User: How does a binder grip a site where exposed arginines and a glycine-rich loop, with little but backbone to offer, surround aromatic and aliphatic side chains? The target is a eukaryotic peptidylprolyl isomerase, and the design is a 63-residue helical minibinder.

Target: MGVDIVNIKDGDGVNFPKVGDTVRIHYTGTLKSDGKQFDSSVTRNRPFETQIGVGNVIRGWDEGVPKLSLGQKAKLIISSDFGYGARGAGGGSIPPNADLVFEVELLAINGKGVA

Starting binder: SPEEDRQLEAAMDLFEFLHTMLARAARRGGRGVSEREFRIMDRLYRIAKEFIDRKVRERRARQ

Co-folded model of the target and the binder:
């Protein structure tokens, strides 16, 4: 599987994003190879808001985030083909064929959530 | 300041838009986006991120 989920903090266990839902997420992304952080919404204190399941984020998020319940914090361990692939991204901060680790916290689904 | 807040908000909007576009390009194997177009979007993404990160650091230093 191209995304593995390692739970950190349980969510409510009942509210899961559906395809097309807008989610609000805090994330910190690191390279799996060396742990180097390439981005974090936490450091800029601005959660990322996106429509999930519709191809607006990398595949690892589209497949991984719907498995989290509201309030859950987890690591998404994403193979490069579910990430940015051979092209990489981030102006070089995500090199070609990089496996990624995202620590994510699902803060809201369609504007309803913890904050 | 209100002007600084508007600039930061605009940069964050741009960053999030480019984040979506780069993810779409990665998902489709680059269909509909030339290598040159991808590199322009990726460069603008980096510039926006660097601007945002600097402004956040400046705000923390003032607080």
């Amino acid at each position: 599987m191209g995304v593995d989920i390692v739970n950190i903090k349980d969510g409510d266990g009942v509210n899961f994003p559906k395809v097309g839902d807008t989610v609000r997420i805090h994330y910190t992304g690191t390279l799996k190879s060396d742990g180097k952080q390439f981005d974090s919404s936490v450091t800029r204190n601005r959660p990322f808001e996106t429509q999930i399941g519709v191809g607006n984020v990398i595949r690892g998020w589209d497949e991984g985030v719907p498995k989290l319940s509201l309030g859950q914090k987890a690591k998404l361990i994403i193979s490069s083909d579910f990430g940015y692939g051979a092209r990489g991204a981030g102006g070089g901060s995500i090199p070609p064929n990089a496996d990624l680790v995202f620590e994510v916290e699902l803060l809201a689904i369609n504007g309803k959530g913890v904050a | 300041s209100p002007e600084e807040d508007r600039q930061l908000e605009a940069a964050m909007d741009l960053f999030e838009f480019l984040h979506t576009m780069l993810a779409r390009a990665a998902r489709r194997g680059g269909r509909g986006v030339s290598e040159r177009e991808f590199r322009i979007m990726d460069r603008l993404y980096r510039i926006a991120k660097e601007f945002i990160d600097r402004k956040v650091r400046e705000r923390r230093a003032r607080q």

Expert: It has to reconcile charge pairing, backbone hydrogen bonding and nonpolar packing. All structures and binding effects discussed here are computed, not measured. Each binder mutant is compared with its parent, the best design so far.

User: What does M12Q/D42H do?

Expert: Predicted affinity is about unchanged. Binder Gln12 keeps methionine's contact with target Arg46 and hydrogen-bonds to the Arg44 backbone. Binder His42 touches the target's glycine-rich loop but loses aspartate's hydrogen bonds to Gly90 and Gly91. Gains and losses may cancel, and neither mutation is kept.

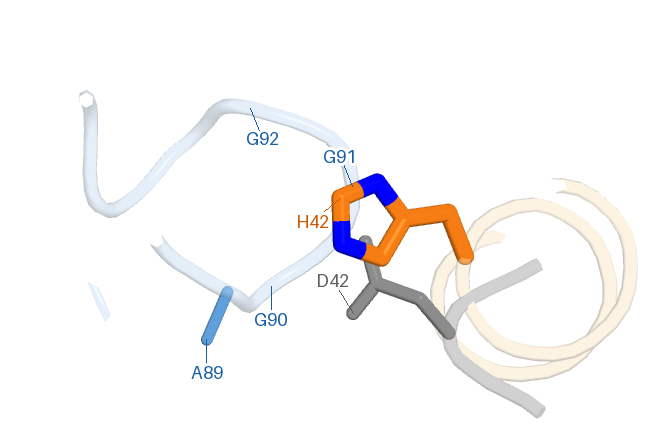
D42H, with the old side chain gray, the new one orange, and target Ala89 through Gly92 blue. In every panel, a dashed line is a polar contact in that particular model; only those that persist from model to model count as bonds in the text.

User: And A25V/F38Y?

Expert: The mutant is predicted to bind much like the parent, which stays. Binder Tyr38 retains the ring's contact with target Arg87 and adds a hydrogen bond to the Gly88 backbone, perhaps merely replacing one to water. Binder position 25 only grazes the target either way.

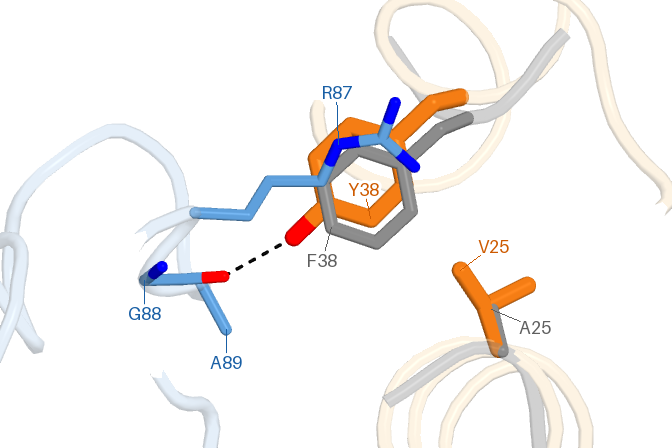
A25V/F38Y beside target Arg87, Gly88 and Ala89.

User: What about R60K?

Expert: Predicted binding holds steady. Arginine on the binder's second helix hydrogen-bonds to the backbone of target Thr43, whereas lysine finds no lasting partner, so that bond appears dispensable.

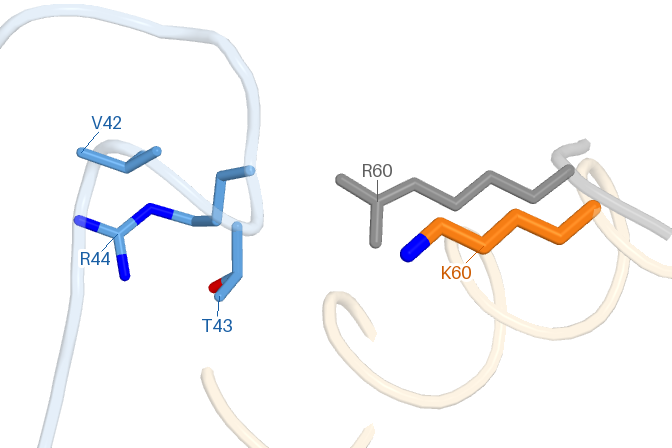
R60K near target Val42, Thr43 and Arg44.

User: How does R24I/A25V fare?

Expert: It leaves predicted affinity about level. Isoleucine gives up binder Arg24's hydrogen bond and close contact with target Asn56, while binder Val25 stays peripheral. Neither position seems to contribute much.

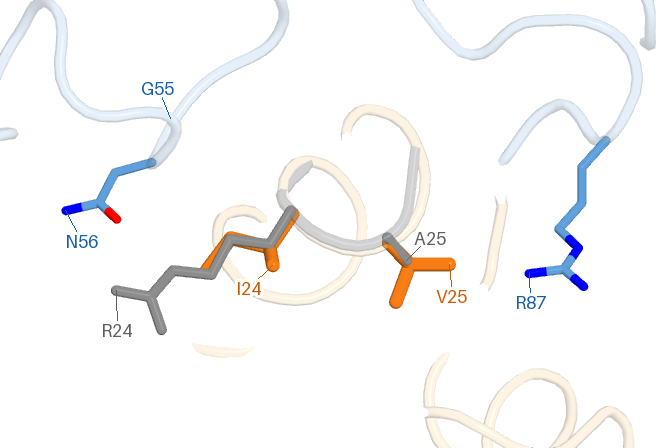
R24I/A25V with target Gly55, Asn56 and Arg87.

User: What happens with K49V?

Expert: Predicted affinity decreases. Binder Lys49 rests against target Asp39, which the short valine does not reach, and the binder's Asp13 also loses its salt bridge. A long, positive side chain probably suits this acidic spot.

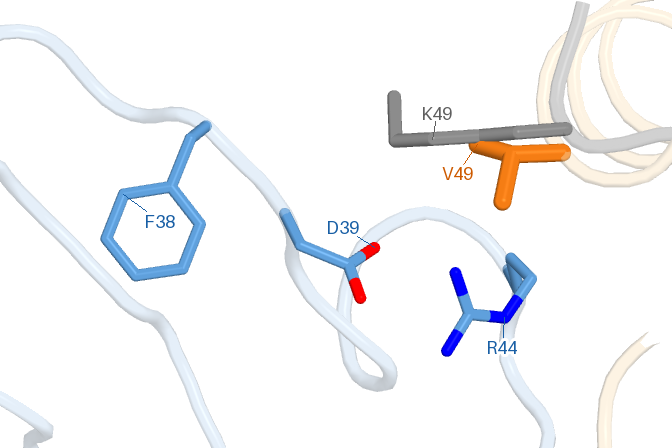
K49V beside target Phe38, Asp39 and Arg44.

User: And D13S?

Expert: No real change in binding is predicted. Serine drops the salt bridge from binder Asp13 to target Arg46, possibly tolerated because binder Glu9 and Glu16 also pair with that arginine.

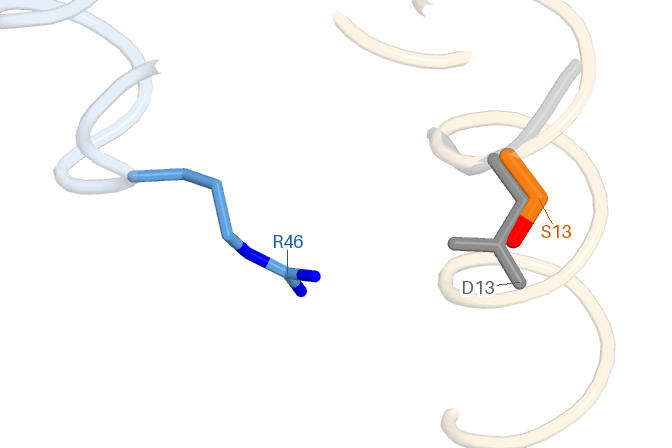
D13S near target Arg46.

User: What does I52Q do?

Expert: It is predicted to destabilize the complex. Both side chains lie against target Arg44, so the contacts alone do not explain this. Isoleucine may be a better nonpolar partner for arginine's hydrocarbon stem.

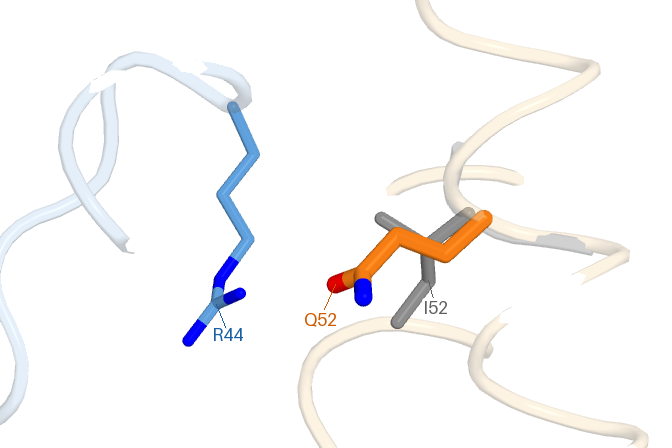
I52Q beside target Arg44.

User: How about L22I/R27Q?

Expert: Predicted affinity stays about the same. Binder Ile22 meets target Tyr84 more fully than leucine. Binder Gln27 preserves arginine's hydrogen bond to the target's Val57 backbone and its contacts with Ile58 and Arg59, while the salt bridge to Asp62 becomes a hydrogen bond. The charge looks optional, at least in this pairing.

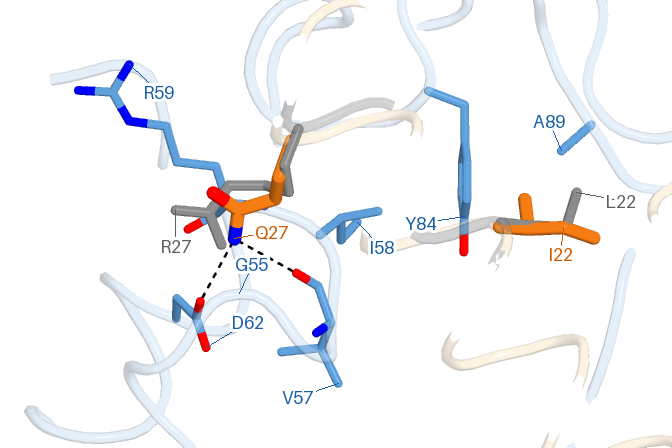
L22I/R27Q with target Val57, Ile58, Arg59, Asp62 and Tyr84.

User: And E35S?

Expert: The predicted effect on binding is negligible. Serine abandons binder Glu35's salt bridge to target Arg87. Ion pairs exposed to water often contribute little, which may apply here.

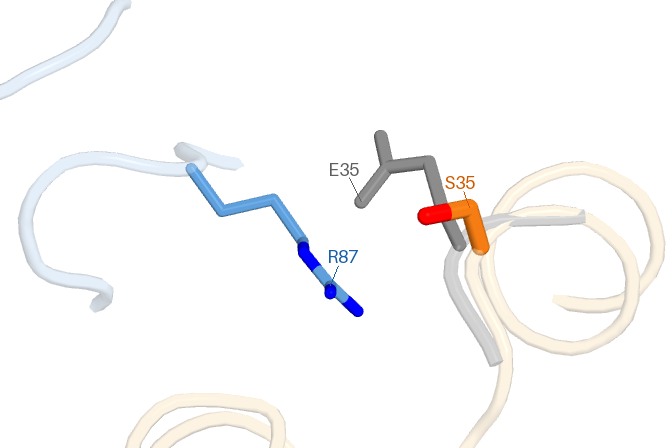
E35S near target Arg87.

User: What comes of A23F/V56Q?

Expert: This mutant is predicted to bind far more weakly. In the parent, binder Ala23 sits against target Val57, and binder Val56 against target Arg44. The mutant cannot be placed reliably, so its contacts are unknown. Phenylalanine may overfill alanine's space, but either mutation could be responsible. The starting design remains the parent.

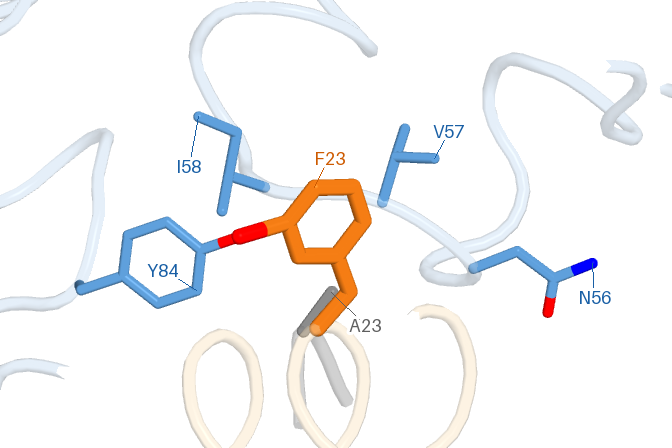
A23F with target Asn56, Val57, Ile58 and Tyr84.

User: What about L22F?

Expert: It is predicted to boost binding, and this mutant becomes the parent. Leucine on the binder's first helix only brushes target Tyr84, whereas phenylalanine engages Tyr84, Ala89 and Gly90. The broad ring plausibly bridges the tyrosine and the glycine-rich loop. Binder Gly30 and Val33 also gain backbone hydrogen bonds to target Arg87, though these appear in M12Q/D42H too, without net benefit.

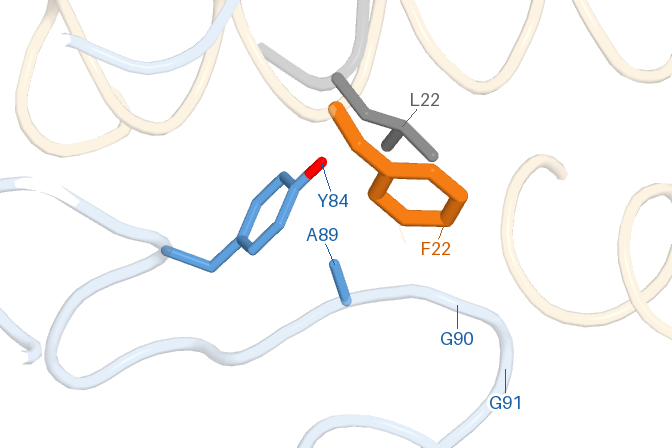
L22F beside target Tyr84, Ala89, Gly90 and Gly91.

User: How does D13Y fare?

Expert: Weaker binding is predicted. Tyrosine trades the salt bridge to target Arg46 for a glancing contact. Since serine loses that bridge harmlessly in the earlier parent, the ring's bulk may matter more than the missing charge.

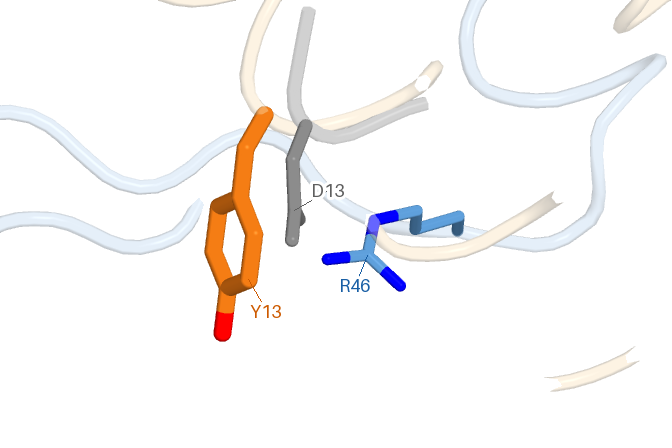
D13Y near target Arg46.

User: And E35D?

Expert: Predicted affinity hardly moves. The shorter acid still pairs with target Arg87. Together with E35S, this suggests that binder position 35 is permissive.

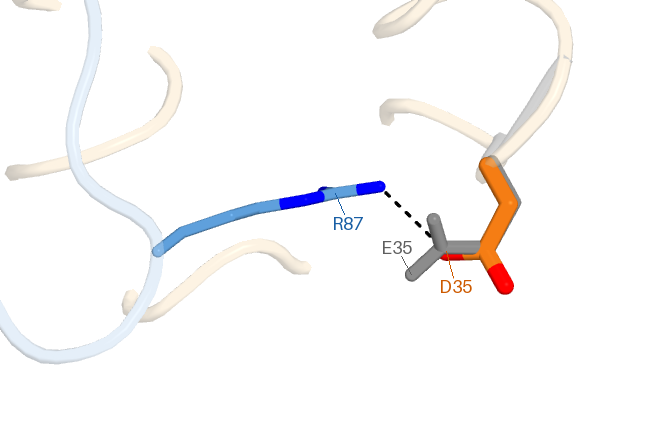
E35D beside target Arg87.

User: What does Y45L do?

Expert: It is predicted to diminish binding. Binder Tyr45 lies against target Gly90, which leucine scarcely reaches, and binder Phe22 loses that glycine too. New hydrogen bonds elsewhere do not compensate. A flat ring probably covers exposed backbone better than a branched chain.

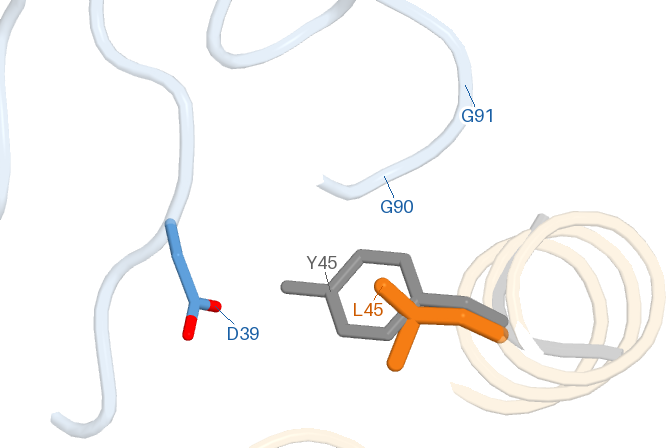
Y45L with target Asp39, Gly90 and Gly91.

User: How about F22M/R24H?

Expert: Predicted affinity decreases sharply. Binder Met22 loses the ring's contacts with target Ala89 and Gly90 and only skims Tyr84. Binder His24 keeps a hydrogen bond to target Asn56 and adds one to the Gly55 backbone. Given L22F, losing phenylalanine is the likelier cause, although this pair does not isolate it.

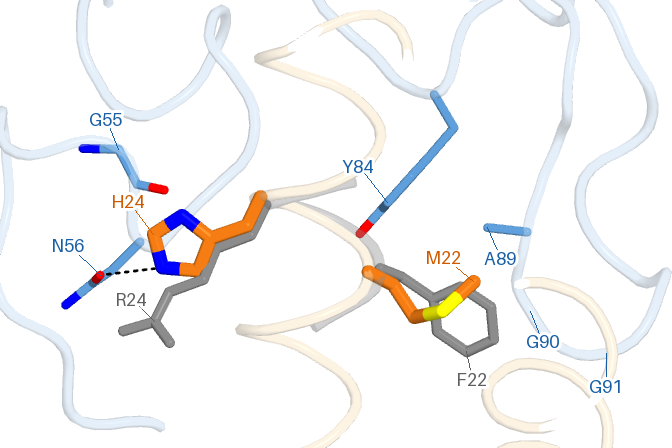
F22M/R24H with target Gly55, Asn56, Tyr84, Ala89 and Gly90.

User: What happens with F15L/D42Q?

Expert: The pair is predicted to stabilize the complex, and both mutations join the parent. Binder Leu15 largely withdraws from target Asp39 and Arg44. Binder Gln42 keeps aspartate's hydrogen bond to the target's Gly91 backbone and adds contact with Ala89. Binder Tyr45 and Lys49 gain contacts with target Gly91 and Asp39, respectively. A longer, neutral amide may fit the loop better, but the credit cannot be assigned to either mutation alone.

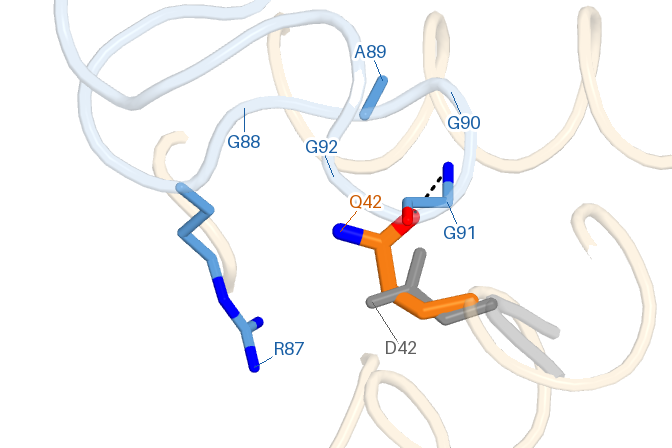
D42Q beside target Arg87 through Gly92.

User: And V33R?

Expert: The complex is predicted to be about as stable as before. This binder loop residue hydrogen-bonds to target Arg87 through its backbone in both versions, which may explain why the side chain matters little.

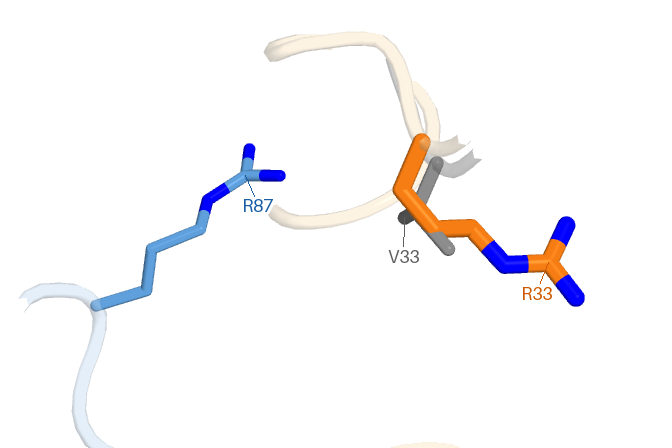
V33R near target Arg87.

User: What about T20Q?

Expert: Predicted binding is essentially unaltered. Binder Thr20 hydrogen-bonds to the backbone of target Asn56, and glutamine bonds to the same residue while staying in close contact, apparently an even exchange.

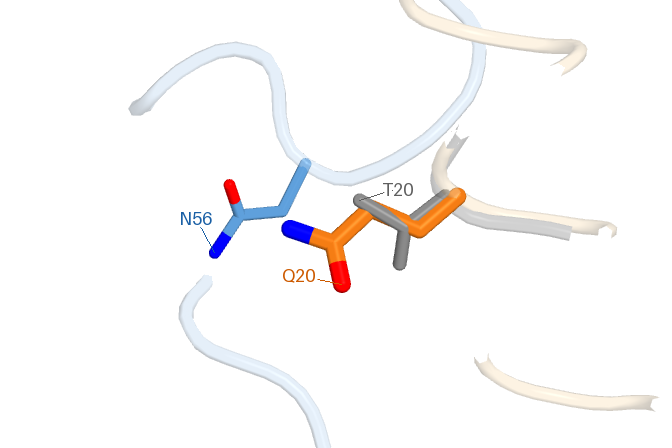
T20Q beside target Asn56.

User: How does L15M/E16R fare?

Expert: It is predicted to bind more weakly. Binder position 15 remains marginal, but binder Arg16 replaces a salt bridge with a positive charge beside target Arg46, while still touching Phe48. Binder Asp13 loses its bridge as well. Repulsion is the likely explanation, though the methionine may contribute.

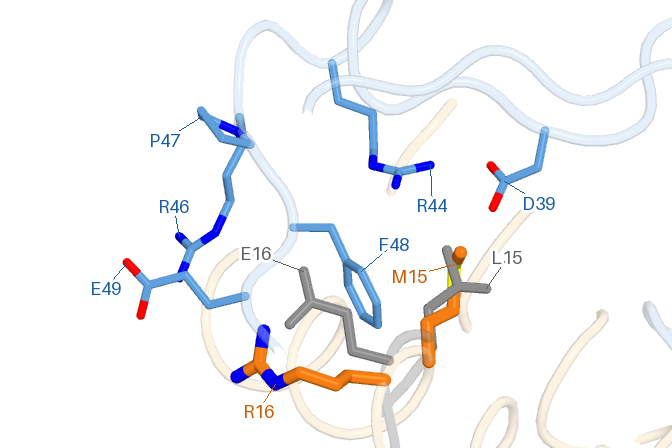
L15M/E16R with target Asp39, Arg44, Arg46 and Phe48.

User: Which design is best overall?

Expert: The F15L/L22F/D42Q mutant, which has a confidently modelled interface and is predicted to bind far more tightly than the start.

Final binder: SPEEDRQLEAAMDLLEFLHTMFARAARRGGRGVSEREFRIMQRLYRIAKEFIDRKVRERRARQ

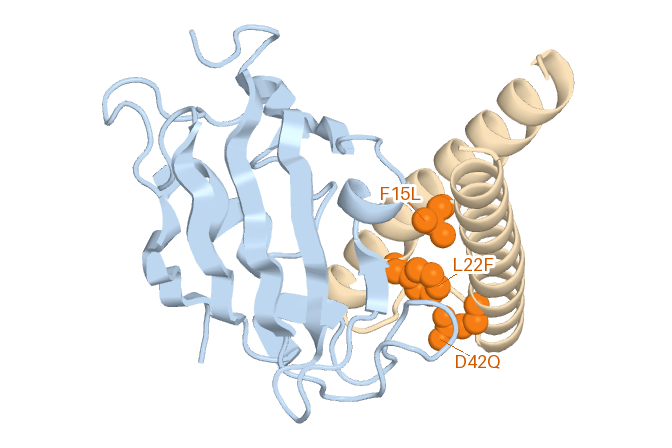
The final complex, with the target pale blue, the binder pale orange and the F15L/L22F/D42Q side chains as orange spheres.

User: What does this target want from a binder?

Expert: The predictions favor aromatic cover for the target's Tyr84 and glycine-rich loop, from binder Phe22 and Tyr45. Binder Gln42 hydrogen-bonds to that loop and is favored together with Leu15. They also favor nonpolar Ile52 against target Arg44, long, positive Lys49 by target Asp39, and probably an acid at binder position 16 facing target Arg46.

Binder positions 20, 33, 35 and 60 tolerate the substitutions tried, and an extra hydrogen bond is no guarantee of higher predicted affinity. The changes to avoid are removing the rings at binder positions 22 and 45, shortening 49 to valine, and placing glutamine at 52 or tyrosine at 13. Less certainly, because they come from double mutants, the predictions also disfavor a positive charge at 16 and bulk at 23 combined with a polar residue at 56.